Mutational analysis of a minibinder against a DUF7683 domain-containing protein

The target was a DUF7683 domain-containing protein from Cyanophyceae.

Target sequence, possibly a single domain of the protein: MQDICLELTWYAKEGDQFIGETVLKEVDLAKLRNLLNLPPDDPISYIHPIKEAHASFLQGFTNIKIDLSEYDYFIERAV

Starting sequence of the 78-residue minibinder: MKFSKEERELVKNIAKFILGIKDPELAERFIDYLEKDDPALFFFVLNVIEKYGDDLKEIKRNIGKRFALKFEDFLESQ

Predicted structure:
Amino acid sequence: MQDICLELTWYAKEGDQFIGETVLKEVDLAKLRNLLNLPPDDPISYIHPIKEAHASFLQGFTNIKIDLSEYDYFIERAV
Amino acid sequence: MKFSKEERELVKNIAKFILGIKDPELAERFIDYLEKDDPALFFFVLNVIEKYGDDLKEIKRNIGKRFALKFEDFLESQ
Repeated sequence: MQDICLELTWYAKEGDQFIGETVLKEVDLAKLRNLLNLPPDDPISYIHPIKEAHASFLQGFTNIKIDLSEYDYFIERAV
Repeated sequence: MKFSKEERELVKNIAKFILGIKDPELAERFIDYLEKDDPALFFFVLNVIEKYGDDLKEIKRNIGKRFALKFEDFLESQ
């Protein structure tokens, strides 16, 4: 249903420092699952690294500029 | 490196929370993989748990990247 709340997190490429997080809303879950190679009803319960194809999709759901050359990004359930 | 049963349970519970692992056999195999492949990370996770206790958000912030990448390696090795 609509009880899945996702967030984007990002970390420094060196030293693994946590930099920031932002809540994503209205994400097209069917397409996200497909991009992550997950089953259609997967609860998206674990943290996933973001690659270029994911970043292009996710950019539409956040005002944060996703720049994979600058940070490492992950999508996960918001706590 | 050799970790106690209690230490393995602590790291396993955190891994299940962060990684959303519902299958107990998968969680056990991941912990075995982590202990064998990257005992330094295993130890670091124990230190993070000790420092932050029940602050699961802070624990996730400190180890989330490393666990995500290690779990991806583990799944590819299966």

All structures and effects on binding described here came from computation, and none was measured.

The first mutant combined K60R and K65L in helix 4 of the binder and was disfavored by the calculation relative to the starting design. K60 had formed a salt bridge with target E76. K65 had lain against target Y11 and F74, paired with the carboxylates of target D16 and D72, and hydrogen-bonded to the backbone of target A12. The mutant could not be placed reliably on the target. Arginine preserved the charge at position 60, which made K65L the likelier cause, although this pair could not establish that.

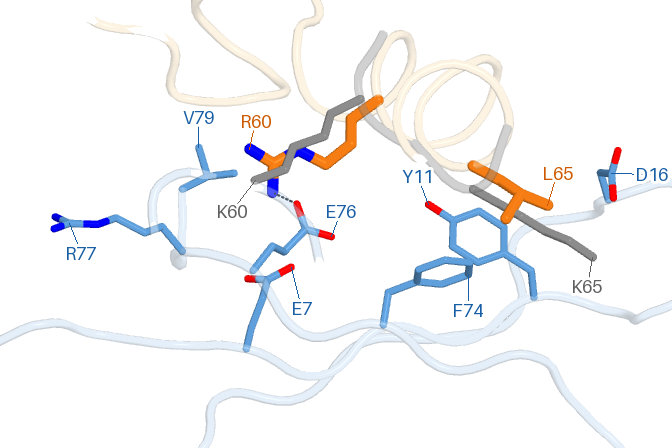
Binder mutations K65L and K60R near target E7, Y11, D16, F74 and E76, with old side chains in gray, new ones in orange and target residues in blue. Here and below, any dashes link polar atoms that lie close in one sampled model; the text counts only contacts that most of the models share.

K65L alone was also less likely to bind, by the model, and the starting design remained the incumbent. Again no dependable binding mode emerged. Leucine could offer nonpolar surface to the target's aromatic rings, but its side chain could neither balance two acids nor donate a hydrogen bond. The site therefore appeared to need a charged tip as well as a hydrocarbon stem.

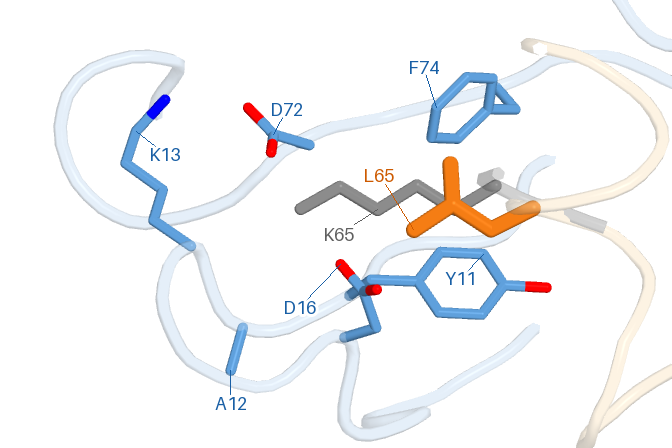
Binder mutation K65L with target Y11, A12, K13, D16, D72 and F74.

The calculation neither favored nor disfavored L69M, one turn further along helix 4, and the mutation was not kept. Methionine rested on target P49 and F74 just as leucine had. These nonpolar rings seemed to accept a branched or a flexible hydrophobic side chain of this size about equally.

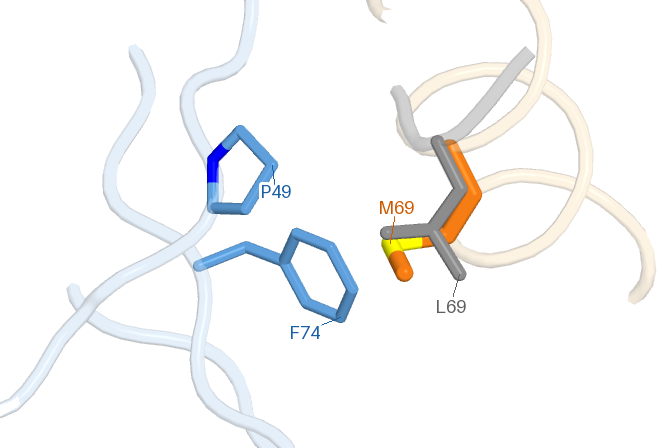
Binder mutation L69M beside target P49 and F74.

A mutant carrying G20Y in a loop, with L69I and L75D in helix 4, was expected to be a weaker binder and was discarded. The backbone of G20 had hydrogen-bonded to target S45, L69 had covered target P49 and F74, and L75 had lacked a consistent partner. The mutant's position on the target was uncertain. Replacing glycine may have restricted the loop, and isoleucine and aspartate both suit a helix less well than leucine, but these effects could not be separated.

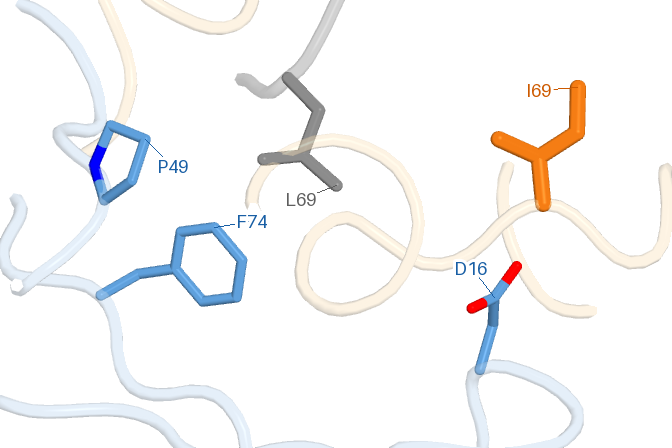
Binder mutation L69I, superimposed on the incumbent's pose, with target D16, P49 and F74.

With K5E in helix 1, F44Y in helix 3 and G64S in helix 4, the design was about as likely to bind as before, by the model, and the incumbent stayed. Neither K5 nor F44 had engaged the target consistently, while G64 had only grazed target Y11 and I47. Such marginal roles fitted a neutral result. However, the modelled complex was unreliable, so it did not show how the new side chains were accommodated.

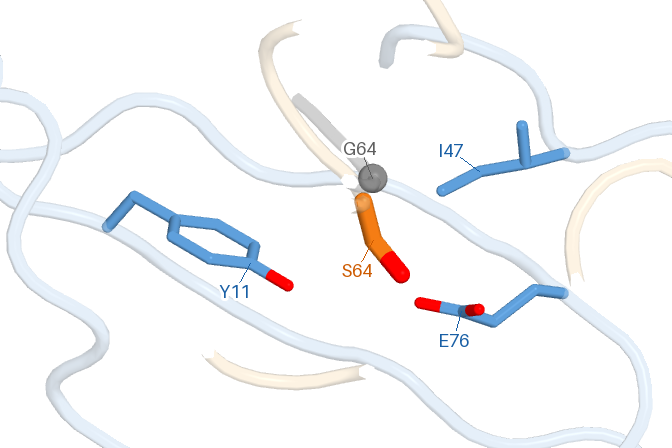
Binder mutation G64S near target Y11, I47 and E76.

K65R, in helix 4, was strongly favored by the calculation and became the incumbent. Arginine kept the salt bridges to target D16 and D72 and the packing against target Y11 and F74. It also lay against target K13, whose backbone replaced that of A12 as its hydrogen-bond partner. The flat guanidinium group, with several donors, probably suited this mixture of acids and aromatic rings better than lysine's compact amine. Elsewhere, binder L19 gained packing and a main-chain hydrogen bond with target I47, and binder K22 met target S45, suggesting a closer fit beyond the mutated site.

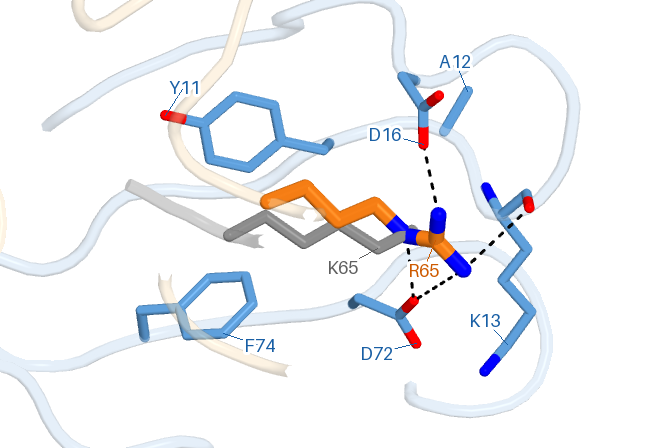
Binder mutation K65R among target Y11, A12, K13, D16, D72 and F74.

On this background, L69Y made the design much less likely to bind, by the model, and was rejected. Leucine in the incumbent touched only target F74. Tyrosine also reached target P49 and D72 and hydrogen-bonded to the latter, while the contact between binder K22 and target S45 disappeared. The added contacts at position 69 did not explain the outcome. One possibility was that the hydroxyl disturbed the pairing of target D72 with binder R65, or cost more to remove from water than its new bond repaid.

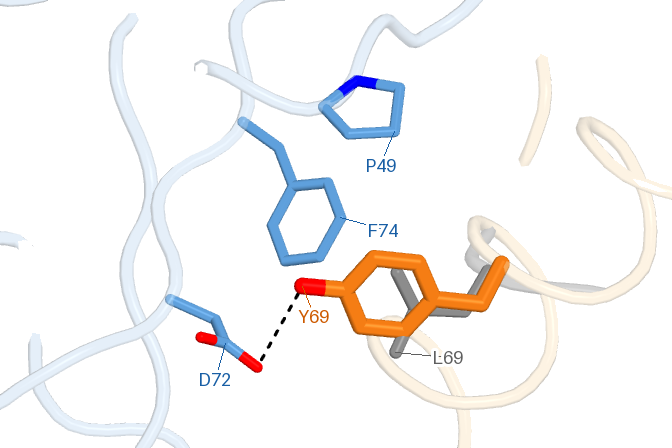
Binder mutation L69Y with target P49, D72 and F74.

The R61H mutant, also altered in helix 4, was expected to be a stronger binder and replaced the incumbent. Both side chains leaned on target F18. The salt bridge that R61 had made with target E21 in the starting design was already absent after K65R, so histidine gave up no ion pair. A compact ring may have met the phenylalanine with less loss of flexibility, although the unchanged contacts offered no direct explanation.

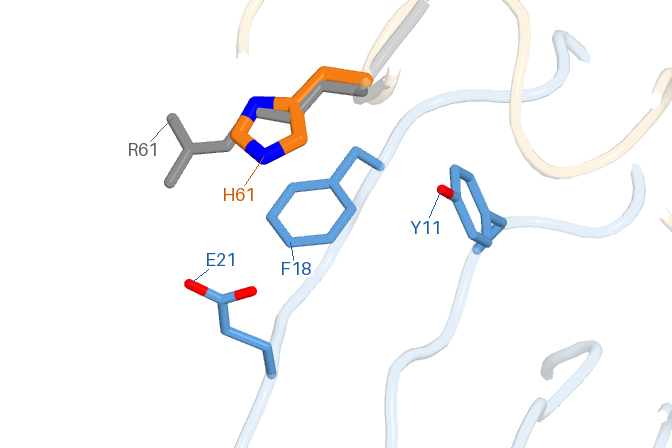
Binder mutation R61H near target Y11, F18 and E21.

The calculation strongly disfavored K60V, and lysine was retained. In the incumbent, this helix 4 residue bridged target E7 and E76, and its backbone hydrogen-bonded to target Y11. No well-defined complex was obtained with valine. A short, uncharged side chain could not pair with either glutamate, which probably accounted for the loss, and valine's low helix propensity may have added to it.

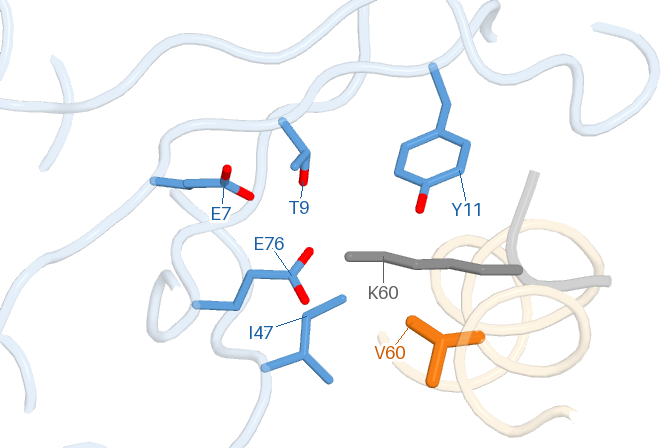
Binder mutation K60V with target E7, T9, Y11, I47 and E76.

Together, the adjacent helix 4 mutations R65F and R66E gave what was expected to be a far weaker binder, and neither was kept. R65 had been linking target D16, D72 and the K13 backbone, while R66 had lain against target D16. The mutant's contacts could not be assigned with confidence. Phenylalanine removed the charge that served both acids, and glutamate put a like charge near one of them, so either mutation could have been damaging.

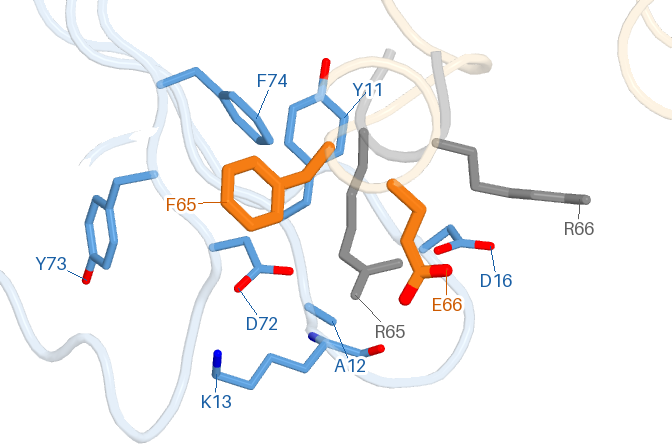
Binder mutations R65F and R66E, superimposed on the incumbent's pose, with target Y11, K13, D16, D72 and F74.

Pairing L19N in helix 1 with A68I in helix 4 left the design far less likely to bind, by the model, and the incumbent stood. L19 had held target I47 through both packing and a hydrogen bond between backbones, and A68 had sat against target I47 and F74. The model found no convincing arrangement for the mutant. Asparagine may have been too polar for this surface, or isoleucine too bulky for the space occupied by alanine, but neither was tested alone.

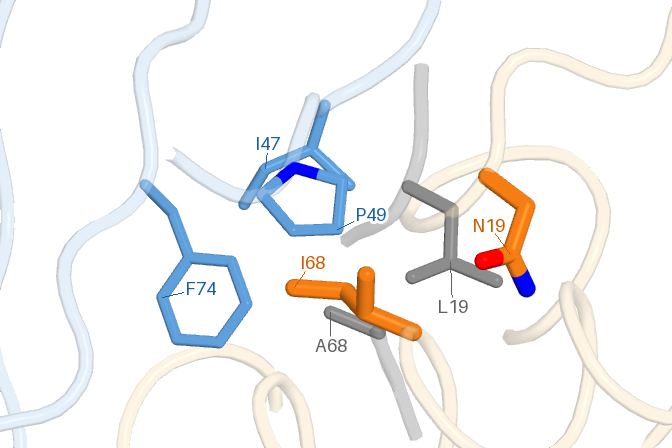
Binder mutations A68I and L19N near target I47, P49 and F74.

I18L, in helix 1, was disfavored by the calculation and dropped. Both isomers made only glancing contact with target E76, so the contacts did not account for the difference. The altered branching may have affected the binder's own packing next to L19.

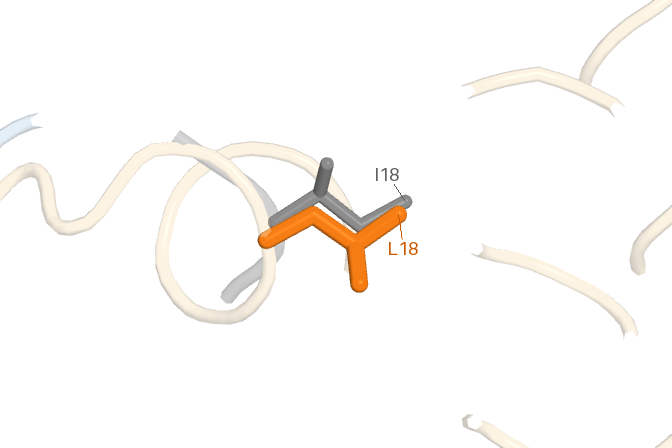
Binder mutation I18L, with no target residue near enough to be drawn.

A much weaker binder was expected from R65Q combined with A68S, and this helix 4 pair was set aside. The salt bridges from R65 to target D16 and D72 were unavailable to neutral glutamine, despite its ability to donate hydrogen bonds. Serine added a hydroxyl where alanine had faced the nonpolar target residues I47 and F74. Both were plausible penalties, but without a trustworthy structure or the single mutants their shares remained unknown.

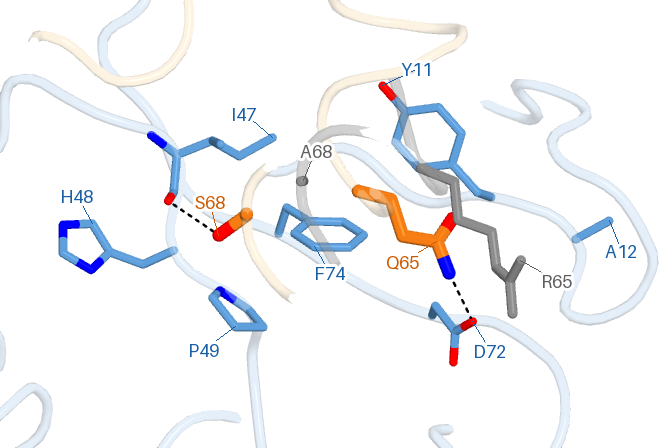
Binder mutations R65Q and A68S with target Y11, I47, P49, D72 and F74.

The combination of N62A and L69F, both in helix 4, was favored by the calculation and became the incumbent. N62 had made no lasting contact, whereas A62 brushed target D16. F69 extended the packing from target F74 alone to P49 and D72 as well, and binder R66 gained a salt bridge with target D16. Phenylalanine thus reached the same residues as tyrosine had, which suggested that the hydroxyl had been tyrosine's liability. The background had changed, however, and the gain could not be assigned to either mutation alone.

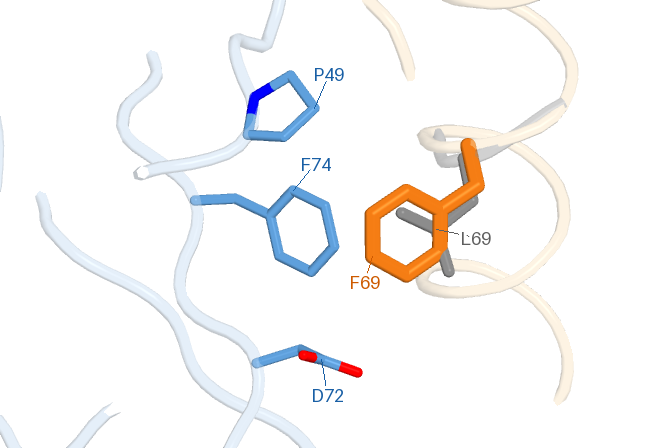
Binder mutation L69F beside target P49, D72 and F74.

The helix 4 triple mutant A62K, R65Q and F69M was much less likely to bind, by the model, and was not carried forward. Its placement on the target was unresolved. Lysine added bulk where alanine had skimmed target D16, glutamine removed the charge between target D16 and D72, and methionine replaced the ring that had covered target P49 and F74. The recurrence of R65Q in a strongly disfavored mutant pointed toward position 65 without isolating it.

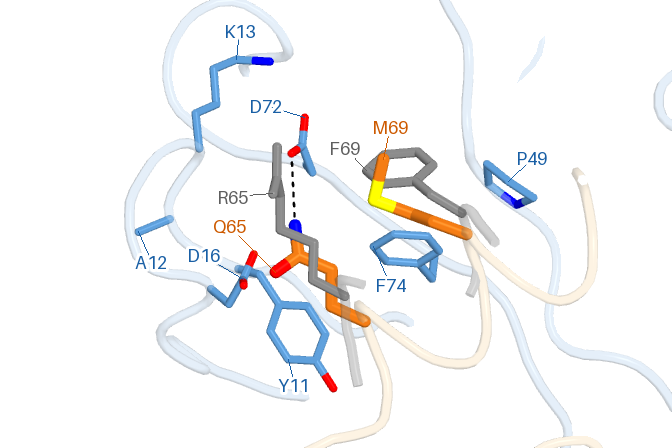
Binder mutations R65Q and F69M with target Y11, K13, D16, P49, D72 and F74.

The loop mutant K22Q was expected to be neither a stronger nor a weaker binder, so the incumbent was unchanged. Lysine had rested against target S45, whereas glutamine found no regular partner. That contact, which involved no salt bridge, apparently contributed little.

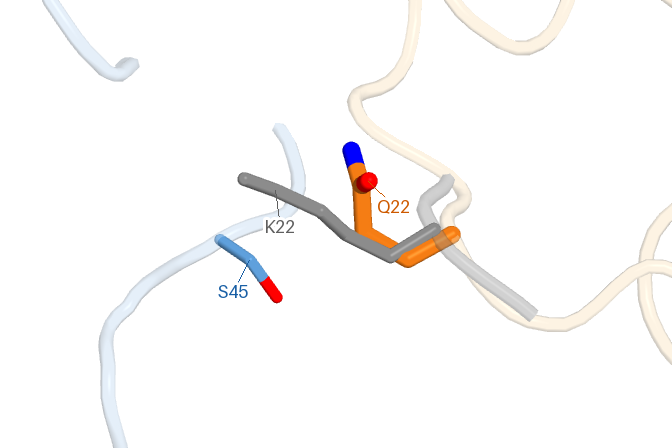
Binder mutation K22Q near target S45.

K16M and I18V in helix 1, introduced with K36E in helix 2, were favored by the calculation, and all three were kept. Binder positions 16 and 36 had no persistent contact with the target before or after. I18 had lightly touched target I47 and E76, and V18 retained only the latter contact. Binder K60 lost its backbone hydrogen bond to target Y11, and binder R66 its salt bridge to target D16. The contacts therefore did not explain the gain, which may have arisen from the binder's internal packing or overall charge.

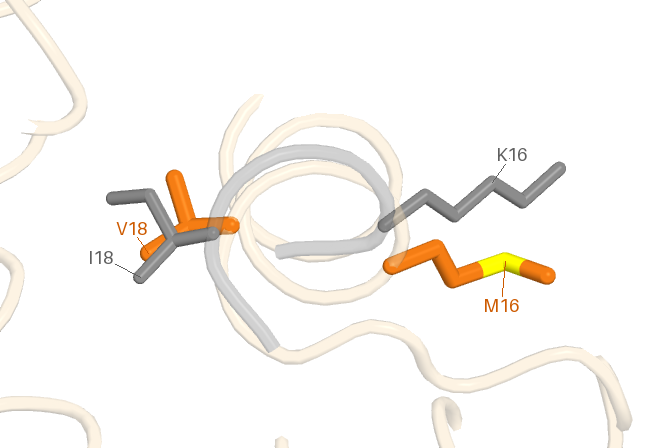
Binder mutations I18V and K16M, with no target residue close enough to be shown.

This mutant was the best design overall. It carried K16M, I18V, K36E, R61H, N62A, K65R and L69F, had a confidently predicted interface, and was expected to be a far stronger binder than the starting design.

Final sequence: MKFSKEERELVKNIAMFVLGIKDPELAERFIDYLEEDDPALFFFVLNVIEKYGDDLKEIKHAIGRRFAFKFEDFLESQ

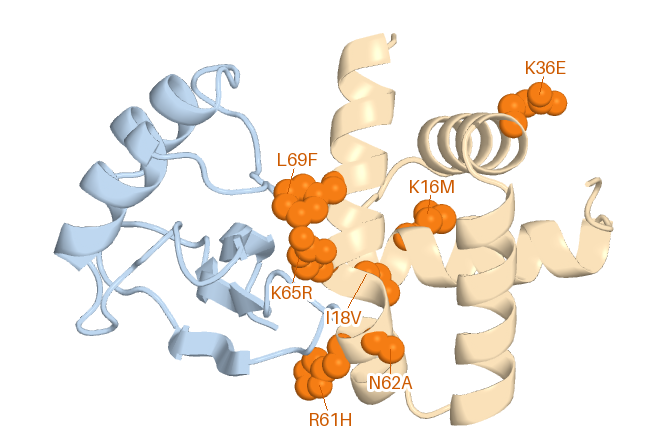
The whole final complex, with the target in pale blue, the binder in pale orange and the side chains that differ from the starting design as orange spheres.

Overall, the predictions favored a binder that presented positive charges to the target's acids and nonpolar side chains to its neighboring hydrophobic surface, mainly from helix 4. The clearest preference was for arginine at binder position 65, bridging target D16 and D72 while lying against Y11 and F74. Lysine was preferred to valine at binder position 60, opposite target E7 and E76, and histidine to arginine at position 61, against target F18. At position 69, facing target P49 and F74, the favored designs carried a hydrophobic side chain, with phenylalanine in the best. They also retained binder L19 and the small A68 against target I47, although these were only varied alongside other mutations. Binder R66 on target D16, F71 and L75 on target Y46, and E72 paired with target K51 extended the modelled interface, but their individual importance was untested.

The predictions argued against removing the positive charge at binder position 60 or 65, and against tyrosine at 69 or leucine at 18. With less certainty, because the evidence came from combined mutations, they also disfavored an acid at 66, a polar residue at 19, and a bulkier or more polar residue at 68.